Q: What is the starting design, and how does it sit on its target?

The target, a CENP-V/GFA domain-containing protein from Hyphomicrobiales: MVREVHGSCHCGAVKITVTRPPADVTECHCTICRRYAGLWAYYPVKDVSLTGPTEVYIWGRKYLEYHRCSNCGCVMAWLPRGEYPECGVNVRMLDFDINSVKLIVEEDASV

The starting nanobody: DVQLVESGGGLVQPGGSLRLSCAASESISKFNRMAWYRQGPGEQRELVAVINLSGTTIYADSVKGRFTISRDNAKNMVYLLMSNLRPEDTAVYYCNRAFKEPWGQGTQVTVSS

The two are predicted to dock like this:
């Protein structure tokens, strides 16, 4: 039986919910992600609810929005701006034991 | 830059099968996510399938149970085995390491009776 997983930023102002637990976690080493120190799980956009006050960062070819809490700065997720059908959720923000699944290091540093 | 070349498309009857291939110009063992996408006539590009280094796979609901993504890191190849094809699977199929540009030319799959 698949259960939703809930999470939030540190201060609690931004909430995030995913429709099922992460199957694995990705440590991305691109120049953006190595600075954010995010650990990503990927979902169809429809399977993620992100609510509360966020600010966004957009870089490069402007396909993605990195959403962070406007109060505490926690990077919650990246969401697509256009035709891309999935998003990435920072598993560090979920009420989820990251050690319960495999961590995959992505060696591609390109953005 | 990594180059990704798609092949294996063609004309097939409904219910038929095709195997798409994606050849990479360098080792894919350094890319966690490899993915197939498709874009039908007049449609937006959509995710079809993802495979991670762990072997974890994710499929669009429309293809689940019919398509199988796989990767051969030793050969720098990613595959999409498509079974029980339907006319709505008609599209240009693209391989990518997700969220990265540029896109390749893709390979055309046409399902027509």
């Amino acid at each position: 039986m698949v259960r939703e997983v809930h999470g939030s930023c540190h201060c609690g102002a931004v909430k995030i919910t995913v429709t099922r637990p992460p199957a694995d976690v990705t440590e991305c080493h691109c120049t953006i992600c190595r600075r954010y120190a995010g650990l990503w799980a990927y979902y169809p956009v429809k399977d993620v609810s992100l609510t509360g006050p966020t600010e966004v960062y957009i870089w490069g070819r402007k396909y993605l929005e990195y959403h962070r809490c406007s109060n505490c700065g926690c990077v919650m997720a990246w969401l697509p701006r256009g035709e891309y059908p999935e998003c990435g959720v920072n598993v560090r923000m979920l009420d989820f034991d990251i050690n319960s699944v495999k961590l995959i290091v992505e060696e591609d540093a390109s953005v | 830059d990594v180059q990704l070349v798609e092949s294996g498309g063609g004309l097939v009857q409904p219910g038929g099968s095709l195997r798409l291939s994606c050849a990479a110009s360098e080792s894919i063992s350094k890319f966690n996510r490899m993915a197939w996408y498709r874009q039908g006539p007049g449609e937006q590009r959509e995710l079809v399938a993802v495979i991670n280094l762990s072997g974890t796979t994710i499929y669009a609901d429309s293809v689940k149970g019919r398509f199988t993504i796989s990767r051969d890191n030793a050969k720098n190849m990613v595959y999409l085995l498509m079974s029980n094809l339907r006319p709505e699977d008609t599209a240009v199929y693209y391989c990518n390491r997700a969220f990265k540009e540029p896109w390749g030319q893709g390979t055309q799959v046409t399902v027509s009776s």

A: The model cannot place it with confidence. All structures and outcomes here are predictions, untested by experiment. Numbering runs sequentially along each chain, and every swap is in the nanobody.

Q: What do V50T and L53I in CDR2 do, with R97G in CDR3?

A: They are predicted to be harmless, but no help. The pose stays uncertain, so the start remains the working design.

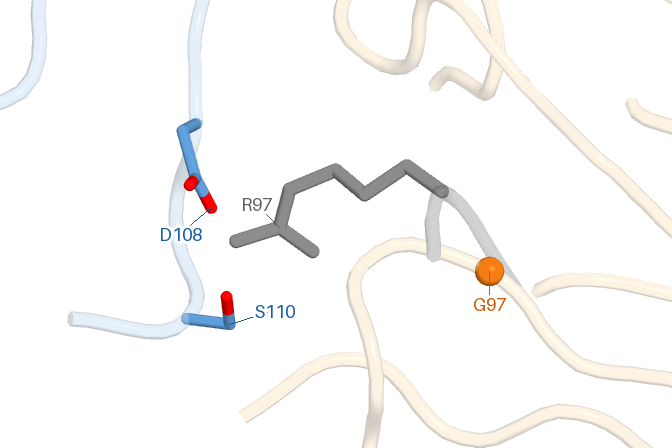
R97G near target D108 and S110, with the old side chain gray, the new one orange and target residues blue. Throughout, dashed lines are the polar contacts of just the one model drawn; the text goes by what most predictions agree on, which may be fewer bonds.

Q: How about R33E in CDR1 with I58F in CDR2?

A: The pair is computed to be unfavorable. It reverses a charge and adds an aromatic ring, but there is no reliable pose to explain the loss.

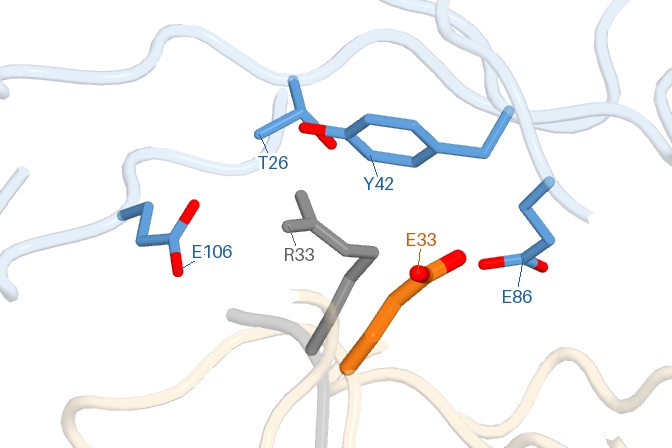
R33E with target T26, Y42, E86 and E106.

Q: And F31H in CDR1 with L53D?

A: This candidate is about as likely to bind as the start, by the model. Two hydrophobic side chains turn polar, and the placement stays unresolved.

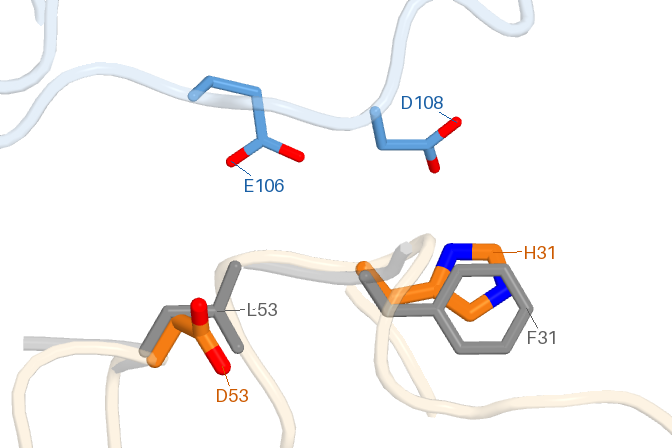
F31H and L53D with target E106 and D108, the old binder laid onto the new pose.

Q: What about F31W, R33Y and S54G?

A: These are predicted to be harmful. CDR1 gains aromatic bulk and CDR2 flexibility, with no dependable contacts to show why that hurts.

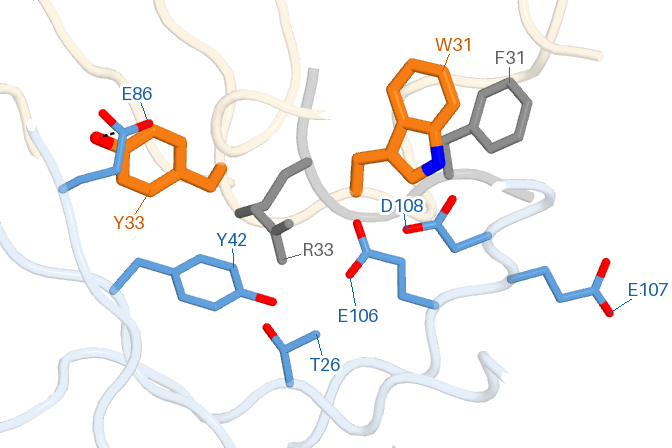
R33Y and F31W with target T26, Y42, E86 and E106 to D108.

Q: R33V with K100Y in CDR3?

A: Binding becomes less likely, by the model. Both swaps remove positive charge, though the unsettled pose leaves the cause open.

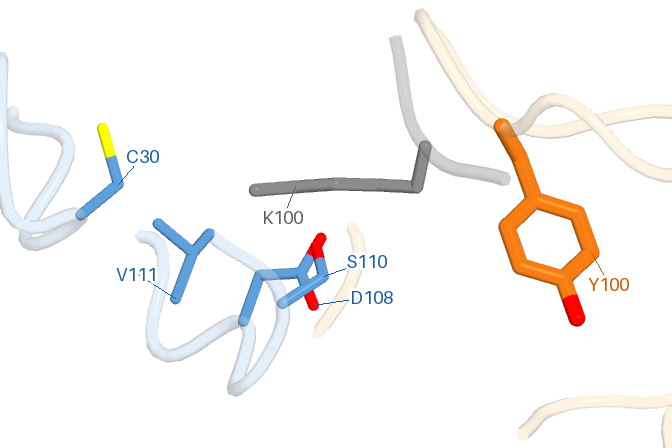
K100Y with target C30, D108, S110 and V111.

Q: What comes of S54T, I58T and A98I?

A: They are computed to be favorable, and this candidate becomes the working design. A credible pose appears: T54 rests against the target's K102 and I104, T58 grazes its E86, and I98 lies against its Y84. Isoleucine offers that ring more hydrophobic surface than alanine, which may help, but no swap can be credited alone.

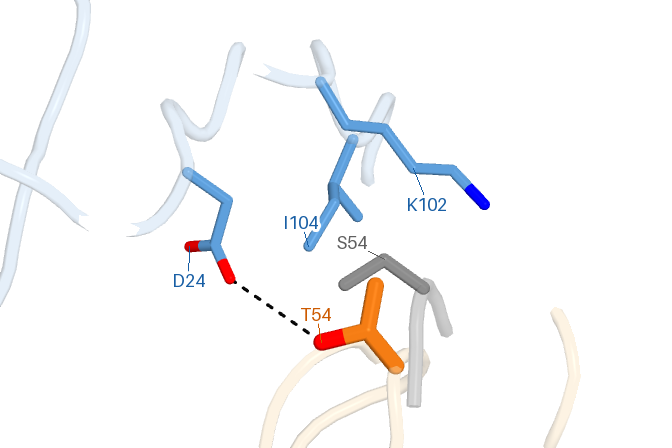
S54T with target D24, K102 and I104.

Q: From there, what do K30R, N32F and R97K do?

A: They are predicted to be very harmful, and the pose is no longer trustworthy. In the working design, K30 makes backbone hydrogen bonds with target E107 and D108, and N32 hydrogen-bonds to target T26. R97 has a salt bridge to target D108 and a hydrogen bond to S110. Phenylalanine cannot replace asparagine's side-chain bond, and lysine may not match arginine's geometry.

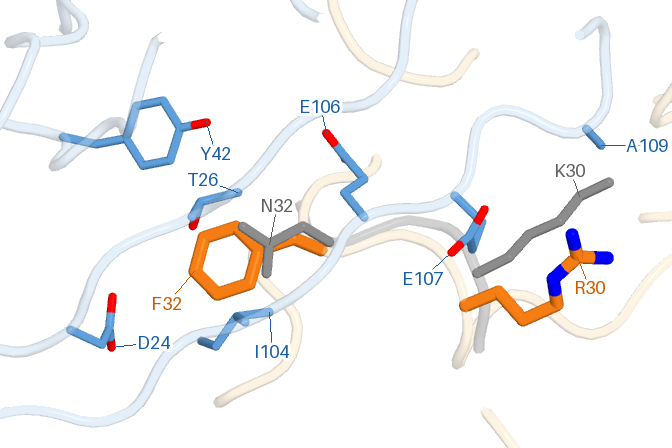
N32F and K30R with target residues including T26, I104, E106 and E107.

Q: And F31V, N52D and L53F?

A: This candidate is far less likely to bind, by the model, and has no clear placement. Previously F31 lay against target D108 and L53 against target I104, while N52 brushed target D24. Putting aspartate near that acid may cause repulsion, though the altered packing could also matter.

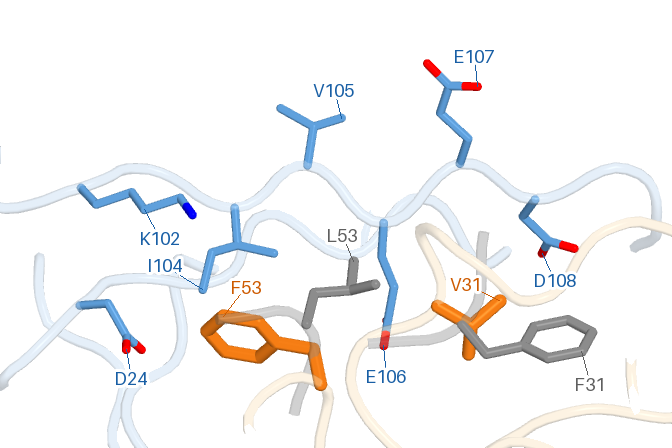
L53F and F31V with target residues including I104, E106 and D108.

Q: What if CDR2 takes N52Y, T54E and T58V?

A: The set is computed to be strongly unfavorable. The defined pose disappears, along with T54's contacts to target K102 and I104. Glutamate might suit that lysine, but it also brings charge beside hydrophobic I104, so blame is hard to assign.

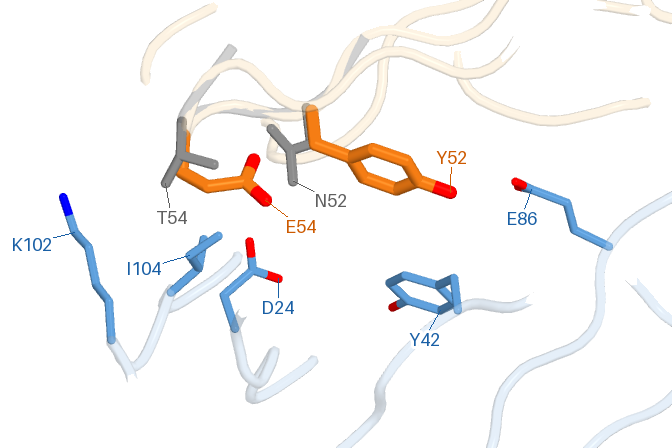
N52Y and T54E with target D24, Y42, E86, K102 and I104, the variant laid onto the earlier design's pose.

Q: How do N32Y, N52R and L53K fare?

A: They are predicted to be harmless, without a gain, so the working design stays. Y32 gives up the hydrogen bond to target T26 but touches target Y42, I104 and E106. R52 pairs with target E86 while R33 loses that salt bridge. K53 keeps contact with target I104 and bonds to the V105 backbone. K100 gains a salt bridge to target D108, but T54 loses its packing. The exchanges seem to cancel.

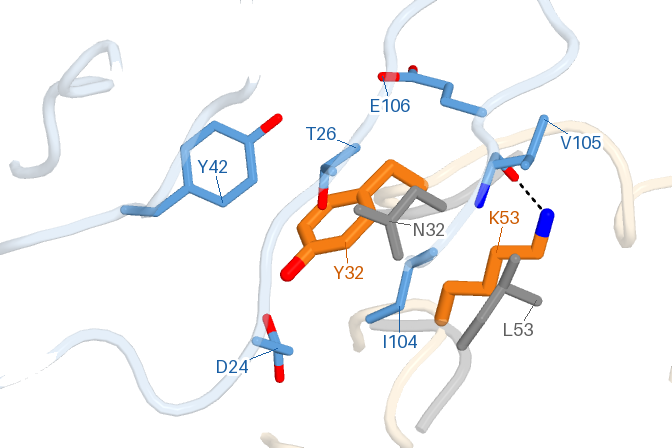
N32Y and L53K with target D24, T26, Y42 and I104 to E106.

Q: What about T54R, T58D and I98L?

A: By the model, binding is less likely, and the placement becomes doubtful. Arginine may be repelled by target K102 and aspartate by target E86, while leucine changes the shape that met target Y84.

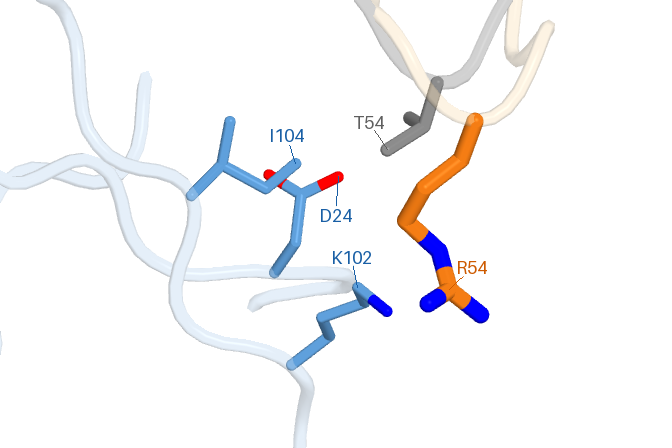
T54R with target D24, K102 and I104.

Q: And T56N in CDR2 with K100Y?

A: These are computed to be unfavorable, leaving no dependable pose. T56 only skimmed target D24, whereas K100 hydrogen-bonded to target S110 and rested on V111. Losing lysine near this acidic tail is a plausible cause, though it is not isolated.

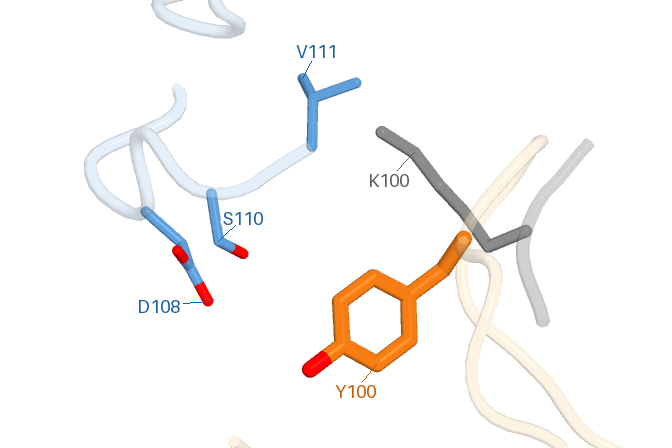
K100Y with target D108, S110 and V111.

Q: What happens with R33L, F99M and E101Q?

A: The prediction is that they are harmful, and the pose becomes uncertain. They remove the charges behind the salt bridges from R33 to target E86 and from E101 to target R61. Methionine also lacks the ring that F99 nestled among target Y63, L64, W78 and Y84.

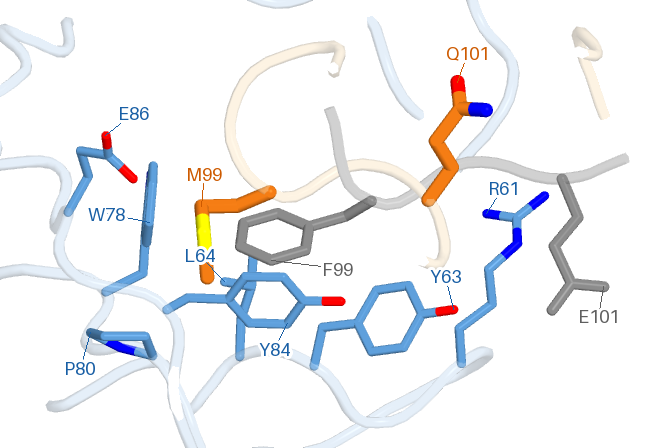
F99M and E101Q with target residues including R61, Y63, L64, W78 and Y84.

Q: T54S, T56G and I98Y?

A: This candidate is less likely to bind, by the model, and cannot be placed reliably. The smaller CDR2 residues offer less surface near target D24 and I104, and tyrosine may be too bulky where I98 met target Y84.

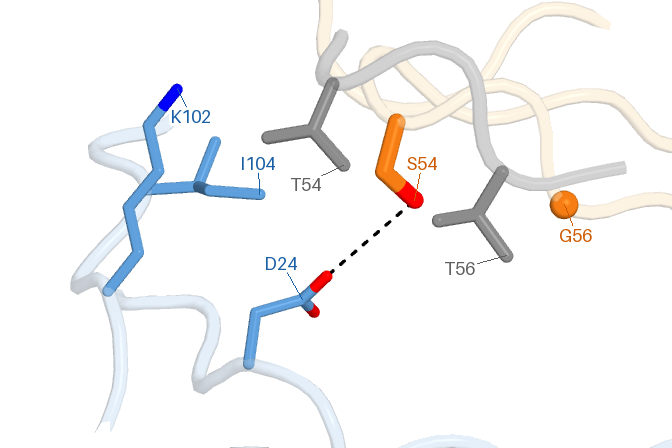
T54S and T56G with target D24, K102 and I104.

Q: What do N52S and T58I do?

A: The pair is predicted to be very helpful and is carried into the working design. S52 makes no lasting contact, where asparagine brushed target D24 and I104. The restored I58 settles against target P85 and E86, and V50 now reaches target Y84. Better hydrophobic packing here may outweigh what is lost: K30's backbone bond to target D108, N32's packing on target E106 and T54's on target K102. The swaps' separate shares are unknown.

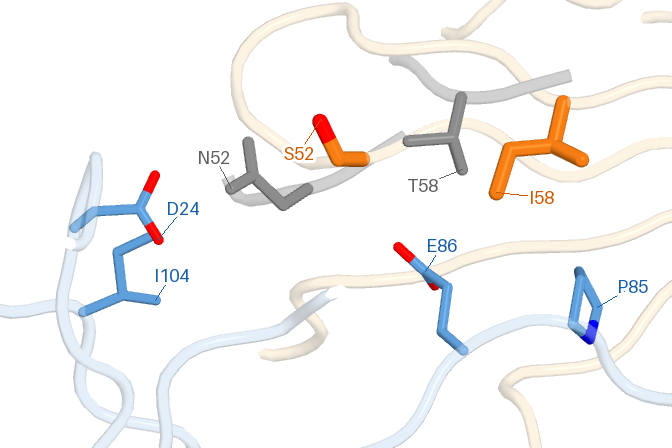
T58I and N52S with target D24, P85, E86 and I104.

Q: And F31L, F99Y and K100R?

A: They are computed to be highly unfavorable, although a pose survives. L31 only skims target E106 and D108, and R100 keeps the salt bridge to D108. Y99 retains target Y63, L64 and W78 but loses P80 and Y84. V50 and I98 also leave that tyrosine, and E101 loses its bond to target Y63. New contacts from N32, T54 and I58 apparently cannot compensate. The added hydroxyl at 99 may disturb the hydrophobic cluster.

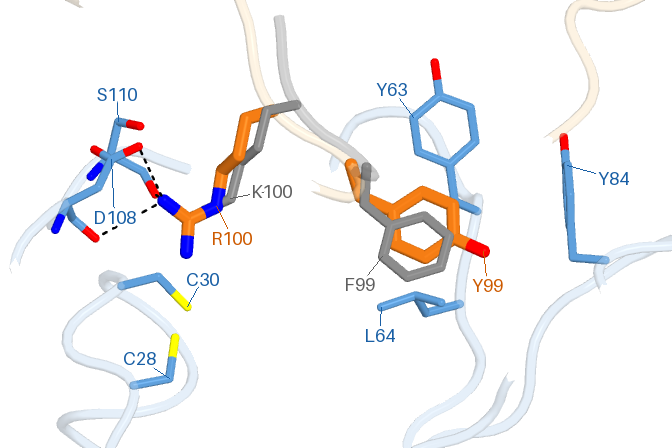
F99Y and K100R with target residues including Y63, L64, Y84, D108 and S110.

Q: Which design comes out best?

A: The one carrying N52S, S54T and A98I, with position 58 back to isoleucine. By the model it is far more likely to bind than the start, with moderate confidence in its interface.

Its sequence: DVQLVESGGGLVQPGGSLRLSCAASESISKFNRMAWYRQGPGEQRELVAVISLTGTTIYADSVKGRFTISRDNAKNMVYLLMSNLRPEDTAVYYCNRIFKEPWGQGTQVTVSS

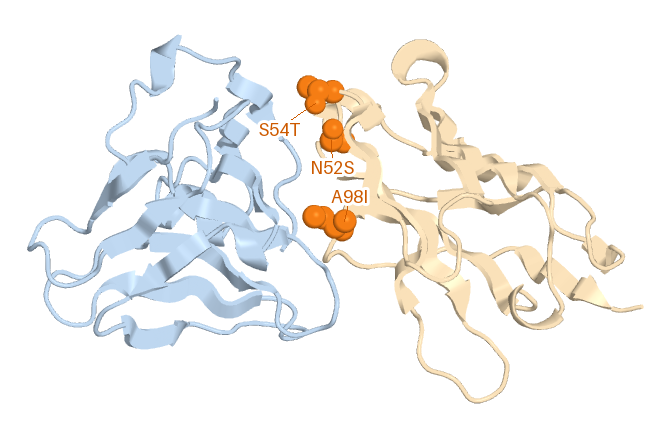
The whole final complex, target pale blue and binder pale orange, with side chains that differ from the start as orange spheres.

Q: What does this target want from a binder?

A: The predictions favor hydrophobic side chains around the target's Y84 and P85, supplied by framework L47, V50, I58 and I98. Binder F99 extends that patch to target Y63, L64, W78 and P80.

Around it they favor complementary charges: binder R33 for target E86, R97 and K100 for target D108, and E101 for target R61. In CDR1, K30 and F31 rest on target E107 and D108, while N32 hydrogen-bonds to target T26 and E106. Small serine suits position 52, at least alongside I58.

They argue against removing those charges, placing acids near target D24 or E86, and replacing I98 or F99 even with similar residues. Because the swaps come in groups, each single-position preference remains an inference.